# Mutating a minibinder against a fungal lectin-domain protein

The target is the ricin B lectin domain-containing protein from *Rhizoctonia solani*.

Target sequence: MPSLQNGIYRIKSRASQSQSGNQLFVGVDNSQRRGQRSGHIKEGTPIVLVRKEKITKVEVKNAGGDNYRMMFISQEASGMNLGCEKDNLQKNNKVFVTKQDVEWAIDQGSQQNCYHVQVRESGMYLTVPQNAKENTQLKLEQLKGEEGQEWEFELIERED

Starting binder sequence: DTPLSDPELDKFIAILRRYLRKARRKRARAGGARRKRLTRLVRMLENSLRYYERIRRRRRAAAQ

Co-folded model of the target and the binder:
């Protein structure tokens, strides 16, 4: 069974690339921050695909078995979680910044070193929308076996 | 400011401090490319910590 060490990660999409061919990563939407003071990320801020230079780092911490909590840790993010409206996924399948406690099941993906990321016990997986580009908001969908649901977790620093 | 409550902010600051201590120790023992990567990580953690500690100080001052 895949096992992630507790620590700080970059989360890379296997499917998406910018038009220049660069890899895209999980980040926090900063499009509304022009002219604002830094560090004012609020709940509801979209989780989007970003270039390497704009990555928002994520603490991944085991919550039991293959389940994890994912909290943003960076100068811009405020110690809030990568999350969703977990009790209303049928009507709101978007992924956004939240203080709500969301647990994610992170399991072996289709390829070595890749993972599927599911809201615990929901059947709804972190997904790159079709035709996604930089700043496209991530969503949750049923598992489809496509690369848009394949994620690499690049370890930056272990907790221990 | 931040959406974090005072207890949440204190907890987050403690997490940042723990990672910073560990990163600094690892950097002191590292060379070459690993040292450069750890230096960037240390800088990020220091910047984040400075930002959130400033918010906490402002909140304490406002409460007096």
């Amino acid at each position: 069974m895949p096992s992630l060490q507790n620590g700080i990660y970059r989360i890379k999409s296997r499917a998406s690339q910018s038009q220049s061919g660069n890899q895209l990563f999980v980040g926090v939407d900063n499009s509304q921050r022009r002219g604002q003071r830094s560090g004012h990320i609020k709940e509801g801020t979209p989780i989007v695909l970003v270039r390497k230079e704009k990555i928002t780092k994520v603490e991944v911490k085991n919550a039991g078995g293959d389940n994890y909590r994912m909290m943003f840790i960076s100068q811009e993010a405020s110690g809030m979680n990568l999350g969703c409206e977990k009790d209303n996924l049928q009507k709101n399948n978007k992924v956004f910044v939240t203080k709500q406690d969301v647990e994610w099941a992170i399991d072996q993906g289709s390829q070595q070193n890749c993972y599927h990321v599911q809201v615990r016990e929901s059947g709804m997986y972190l997904t790159v929308p079709q035709n996604a580009k930089e700043n496209t908001q991530l969503k949750l969908e049923q598992l489809k076996g496509e690369e848009g649901q394949e994620w690499e977790f690049e370890l930056i620093e272990r907790e221990d | 400011d931040t959406p974090l409550s005072d207890p949440e902010l204190d907890k987050f600051i403690a997490i940042l401090r723990r990672y910073l201590r560990k990163a600094r120790r690892k950097r002191a023992r590292a060379g070459g490319a690993r040292r450069k990567r750890l230096t960037r990580l240390v800088r990020m953690l220091e910047n984040s910590l400075r930002y959130y500690e400033r918010i906490r100080r402002r909140r304490r001052a406002a409460a007096q």

All structures and effects on binding described here are computed by a structure prediction model, not measured in a laboratory.

## Round 1: Ala23Arg and Leu41Ile

In the binder, Ala23 of helix 1 has no steady target contact, while Leu41 of helix 2 rests against target Glu157. What happens with Ala23Arg and Leu41Ile together?

Prediction: A large predicted loss, so the starting binder remains the parent sequence. The variant cannot be placed reliably on the target, leaving no contacts to show which mutation is responsible.

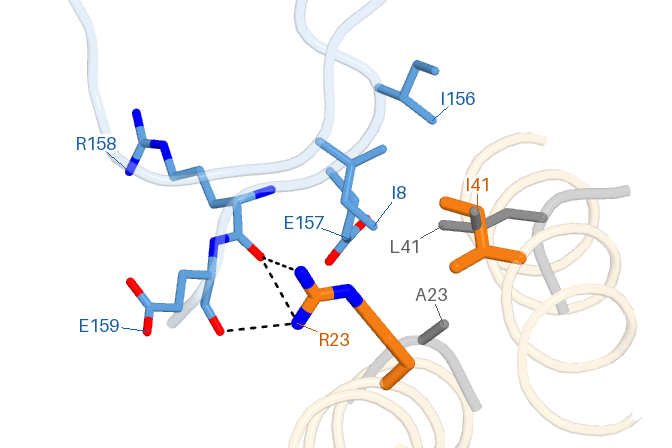
Leu41Ile and Ala23Arg with target Ile8 and Ile156 to Glu159; old side chains are gray, new ones orange and target residues blue. Only one of the repeated predictions is pictured each time, with dashes for its possible hydrogen bonds; only those that persist from model to model count as bonds in the text.

## Round 2: Phe12Tyr

Binder Phe12, in helix 1, lies against target Met71, Ile73, Ser78 and Gly79. Does the hydroxyl added by Phe12Tyr matter?

Prediction: Predicted affinity is essentially unchanged, and Phe12 stays. Tyrosine covers the same patch and hydrogen-bonds to Ser78, suggesting that the shared ring does the useful work.

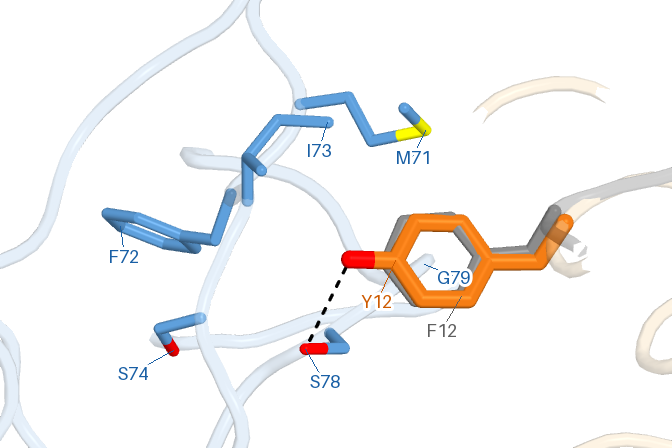
Phe12Tyr with target Met71, Ile73, Ser78 and Gly79.

## Round 3: Tyr19Trp

Tyr19, in binder helix 1, touches target Ile8, Glu59, Ile73 and Glu159, and hydrogen-bonds to Glu59. How does the bulkier Tyr19Trp fare?

Prediction: It is predicted to bind far more tightly and becomes the parent sequence. Tryptophan keeps the Glu59 bond and extends its packing to target Gly7, Glu157 and Arg158. Binder Arg34 and Leu38 also engage Glu157. The broader indole probably fills this site more fully while still offering a hydrogen-bond donor.

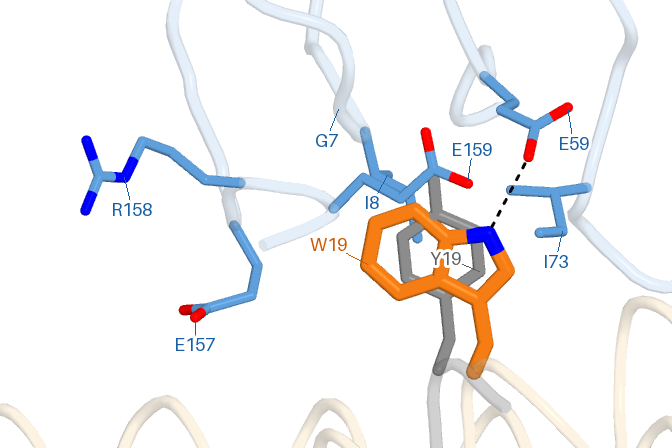
Tyr19Trp with target Gly7, Ile8, Glu59, Ile73 and Glu157 to Glu159.

## Round 4: Pro3Asp

Pro3, in the binder's opening loop, touches target Met80, and its backbone hydrogen-bonds to target Lys99. What does Pro3Asp do?

Prediction: It scores level with the parent sequence and is not kept. Aspartate preserves the backbone bond but trades Met80 for contact with target Lys42 and hydrogen bonds to His40 and the Glu43 backbone, apparently an even exchange.

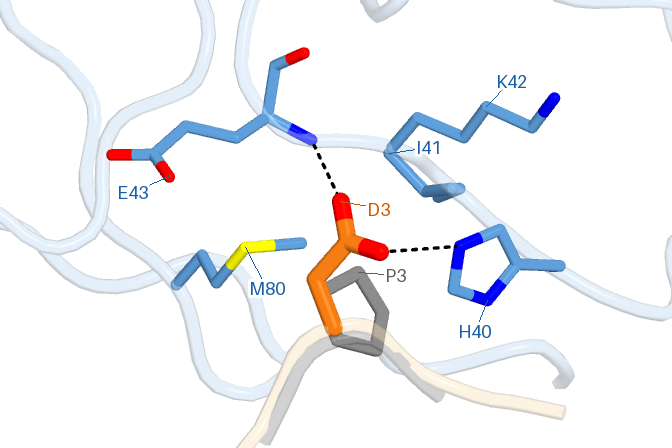
Pro3Asp with target His40, Lys42, Glu43 and Met80.

## Round 5: Leu38Val

Binder Leu38, in helix 2, leans on target Glu157. What follows from shortening it with Leu38Val?

Prediction: Predicted affinity falls, so leucine stays. Valine only grazes Glu157, probably because it lacks the reach to cover the glutamate's carbon stem.

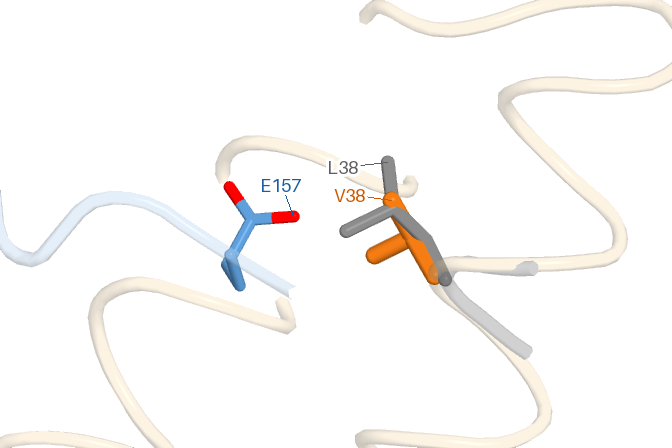
Leu38Val with target Glu157.

## Round 6: Leu41Tyr

One helical turn along, binder Leu41 also meets target Glu157. What if Leu41Tyr puts a ring here?

Prediction: The variant scores far below the parent sequence and is dropped. No dependable binding arrangement emerges. Together with round 1, this hints that leucine's shape matters here, though there are no contacts to confirm it.

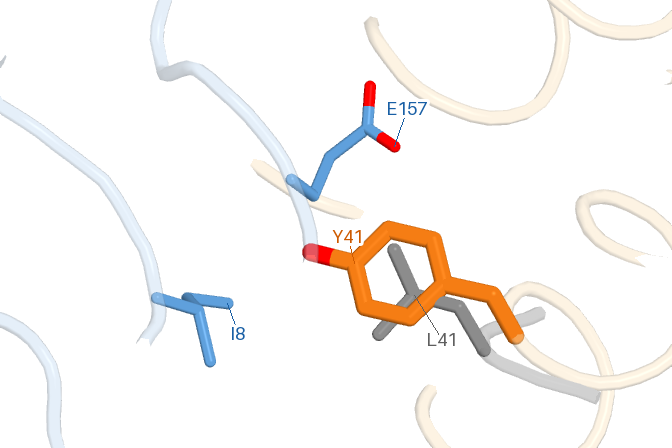
Leu41Tyr with target Ile8 and Glu157.

## Round 7: Ile15Gln and Arg34His

Binder Ile15, in helix 1, touches target Met71, and binder Arg34, in helix 2, forms a salt bridge with target Glu157. What comes of Ile15Gln with Arg34His?

Prediction: The pair heavily underperforms in silico and is discarded. The binder docks differently, with Gln15 against target Ser110 and His116, and His34 hydrogen-bonded to target Glu121. Losing a hydrophobic contact, a charge pair or both may undermine the original arrangement.

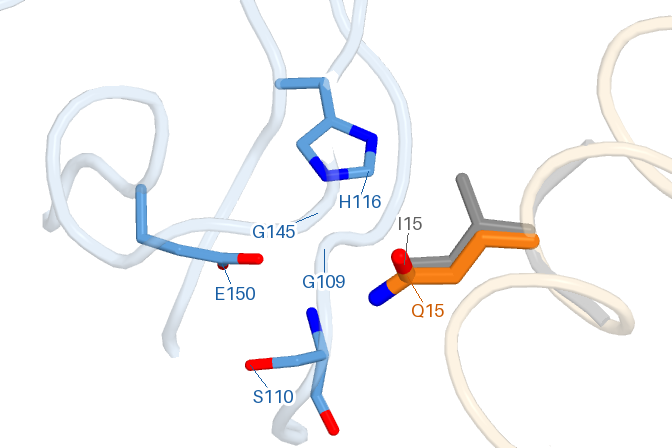
Ile15Gln with target Ser110 and His116, the old binder laid onto the new pose.

## Round 8: Arg18Glu and Tyr51Arg

Arg18, in binder helix 1, pairs with target Glu159 but sits near the target's positive Lys61. Tyr51, in binder helix 2, touches target Gln75 and hydrogen-bonds to the Gly39 backbone. How do Arg18Glu and Tyr51Arg play out?

Prediction: Predicted affinity falls sharply, and neither mutation is kept. The binder's placement becomes uncertain. Repulsion between binder Glu18 and target Glu159 is plausible, but the two mutations cannot be separated.

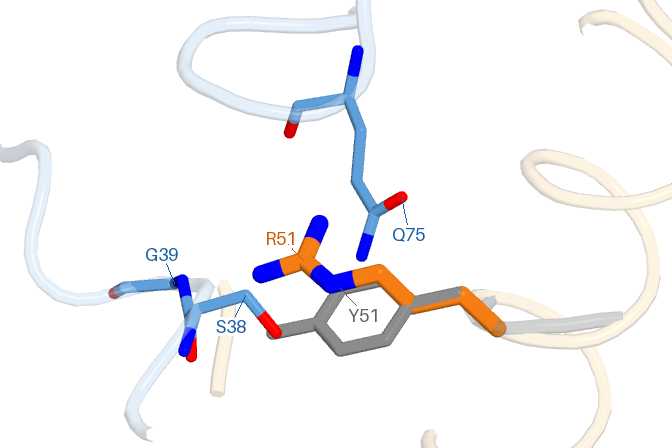
Tyr51Arg with target Ser38, Gly39 and Gln75, the variant laid onto the earlier design's pose.

## Round 9: Lys26His

Binder Lys26, in helix 1, lies along target Glu157, forms a salt bridge with it and hydrogen-bonds to the Arg158 backbone. What is the effect of Lys26His?

Prediction: The variant is predicted to bind more weakly and is set aside. Histidine touches and hydrogen-bonds to Glu157, but the salt bridge and backbone bond disappear. A shorter, mostly neutral side chain seems less suited to this acidic stretch.

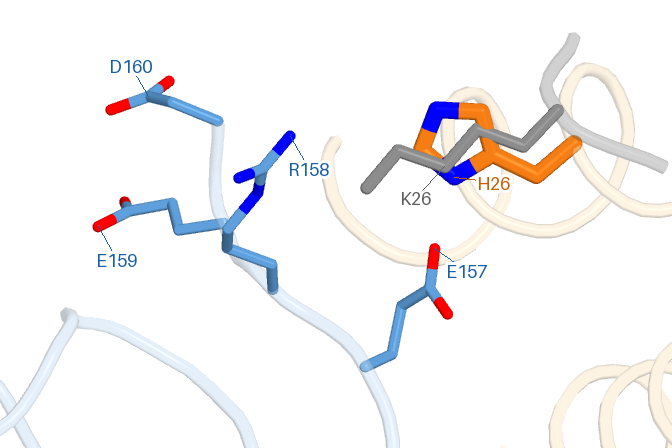
Lys26His with target Glu157 to Asp160.

## Round 10: Tyr51Gln

Binder Tyr51 meets target Gln75 and bonds to the Gly39 backbone. Does removing its ring with Tyr51Gln make a difference?

Prediction: Hardly any in silico, and the parent sequence stands. Glutamine only brushes target His40 and Gln75, so the tyrosine's contacts appear dispensable. Meanwhile, binder Lys22 takes over from Arg18 in pairing with target Glu159.

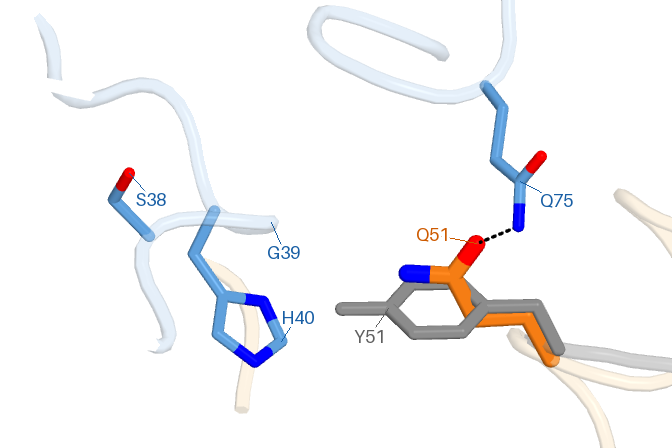
Tyr51Gln with target Ser38, Gly39, His40 and Gln75.

## Round 11: Pro3Asp and Phe12His

Binder Pro3 contacts target Met80 and Lys99, while binder Phe12 covers target Met71, Ile73, Ser78 and Gly79. Where does Pro3Asp with Phe12His lead?

Prediction: To a predicted loss, so neither is retained. Asp3 sits by target Lys42 and the like-charged Glu43. His12 hydrogen-bonds to Ser78 and the Gly79 backbone but leaves Ile73. Since Pro3Asp alone is neutral, histidine is the likelier cause: phenylalanine and tyrosine both reach Ile73 with larger, less polar rings.

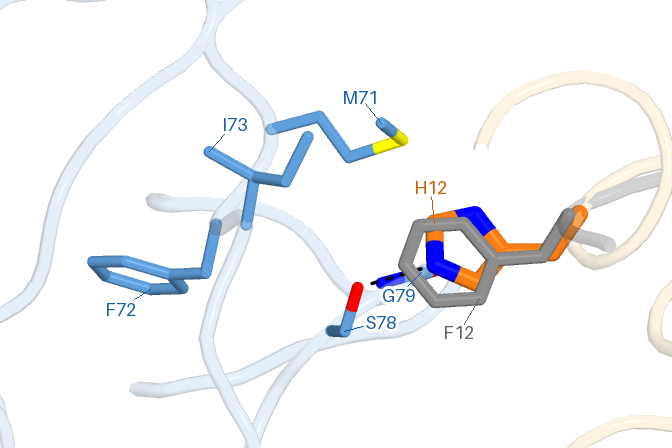
Phe12His with target Met71, Ile73, Ser78 and Gly79.

## Round 12: Lys26Arg and Asn47Thr

Binder Lys26 engages target Glu157 and the Arg158 backbone, whereas Asn47, in binder helix 2, has no consistent partner. What do Lys26Arg and Asn47Thr bring?

Prediction: A predicted gain, and both enter the parent sequence. Arg26 keeps the Glu157 salt bridge and hydrogen-bonds to the backbones of target Arg158 and Glu159, while Thr47 just skims target Gln75. Arginine's broad charged tip may explain the gain, but neither mutation is tested alone.

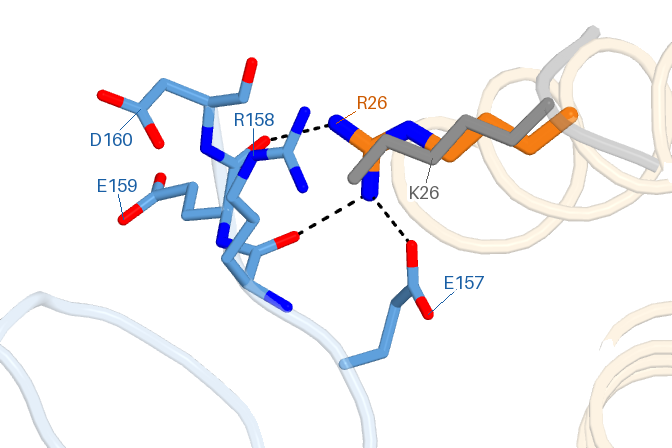
Lys26Arg with target Glu157 to Asp160.

## Round 13: Leu4Asn and Glu8Gln

Leu4, in the binder's opening loop, touches target Gly79. Glu8, in binder helix 1, lies against target Lys99 in a salt bridge. How does the binder respond to Leu4Asn and Glu8Gln?

Prediction: It is predicted to bind far more weakly, and both are dropped. Asn4 scarcely reaches Lys99, Gln8 has no stable contact, and binder Pro3 loses its bond to Lys99. Binder Leu16 and Trp19 also leave target Ile73. The pair probably loosens this end of the binder.

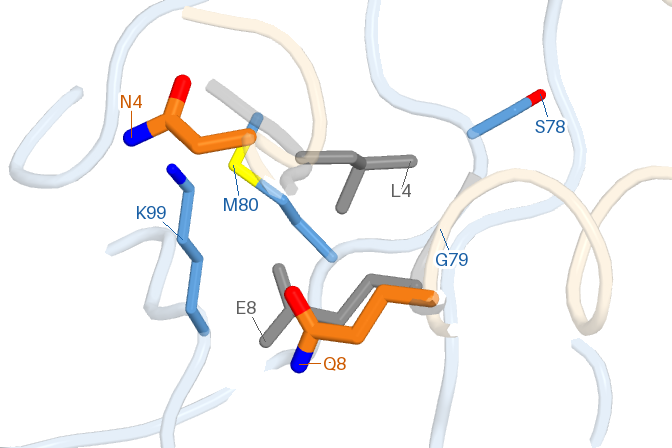
Leu4Asn and Glu8Gln with target Ser78, Gly79, Met80 and Lys99.

## Round 14: Ser48Ile

Ser48, in binder helix 2, makes only glancing contact with target Ile73, Ser74 and Gln75. What does the larger, hydrophobic Ser48Ile change?

Prediction: Predicted affinity holds roughly steady, and serine stays. Isoleucine settles against Ile73 and Ser74, and binder Met44 reaches target Lys57, but binder Leu16 and Trp19 lose Ile73. Packing seems merely redistributed.

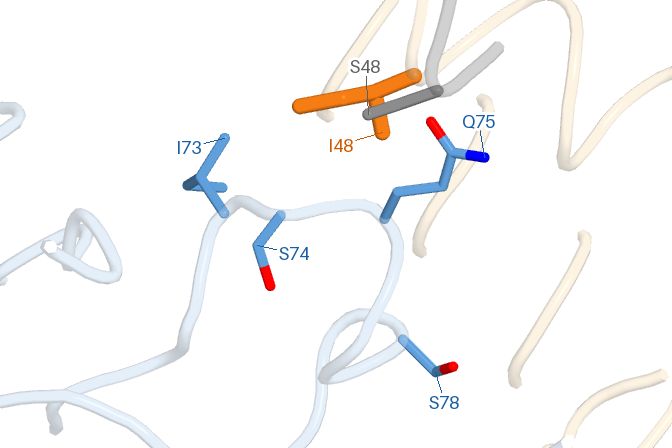
Ser48Ile with target Ile73, Ser74, Gln75 and Ser78.

## Round 15: Glu8Trp

Binder Glu8 pairs its negative charge with target Lys99. What happens when Glu8Trp substitutes a large neutral ring?

Prediction: The variant scores about even with the parent sequence and is not adopted. It docks differently, however, with Trp8 against target Ser110, so the tie says little about the salt bridge's worth in the original arrangement.

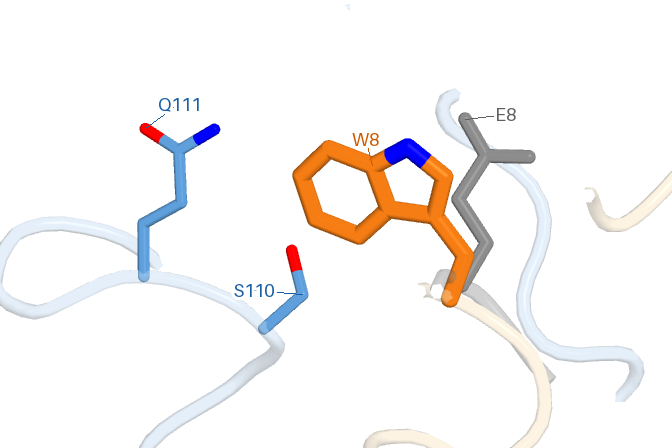
Glu8Trp with target Ser110 and Gln111, the old binder laid onto the new pose.

## Round 16: Pro3Asp and Ser48Ile

Binder Pro3 contacts target Met80 and Lys99, and binder Ser48 lightly touches target Ile73 to Gln75. What do Pro3Asp and Ser48Ile do in combination?

Prediction: There is no clear predicted change, and the parent sequence stays. Asp3 touches target Lys42 and bonds to the Glu43 backbone, close to that residue's negative charge. Ile48 meets Ile73 and Ser74 as binder Leu16 and Trp19 again lose Ile73. These exchanges appear to cancel.

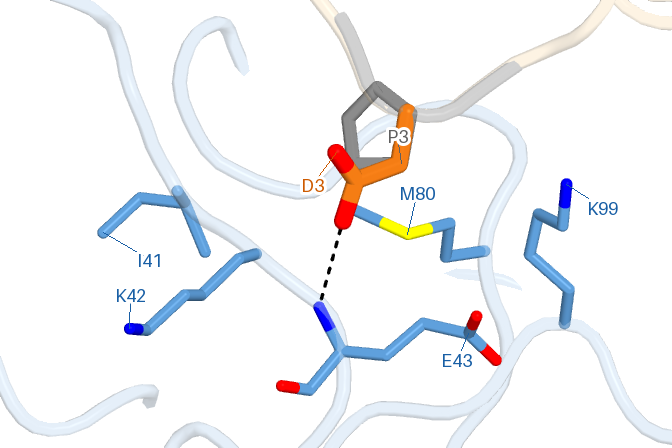
Pro3Asp with target Lys42, Glu43, Met80 and Lys99.

## What does this target want from a binder?

The best design comes from round 12 and carries Tyr19Trp, Lys26Arg and Asn47Thr. It is predicted to bind far more tightly than the starting binder, through a confidently modelled interface.

Final binder sequence: DTPLSDPELDKFIAILRRWLRKARRRRARAGGARRKRLTRLVRMLETSLRYYERIRRRRRAAAQ

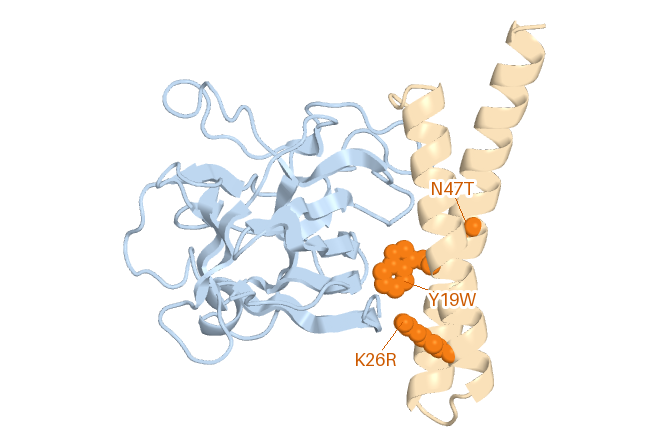
The whole final complex, with the target pale blue, the binder pale orange and the side chains changed by Tyr19Trp, Lys26Arg and Asn47Thr as orange spheres.

The predictions favor a hydrophobic face on binder helix 1. Tryptophan at position 19 spans target Ile8, Ile73 and Glu157 to Glu159 while bonding to Glu59. Phenylalanine or tyrosine at position 12, alongside binder Ile15 and Leu16, covers target Met71 and Ile73.

Around target Glu157, they favor long positive side chains, as in binder Arg26 and Arg34, with leucines at positions 38 and 41. Binder Leu4 and Glu8 appear to secure the other end at target Gly79 and Lys99. Support for Leu4, Glu8, Ile15, Arg34 and arginine over lysine at position 26 comes from paired mutations and is less certain.

Binder positions 3, 48 and 51 tolerate some change without predicted benefit. The predictions argue against histidine at position 26 and probably 12, valine at 38 and tyrosine at 41, and against giving up a hydrophobic contact and a salt bridge together.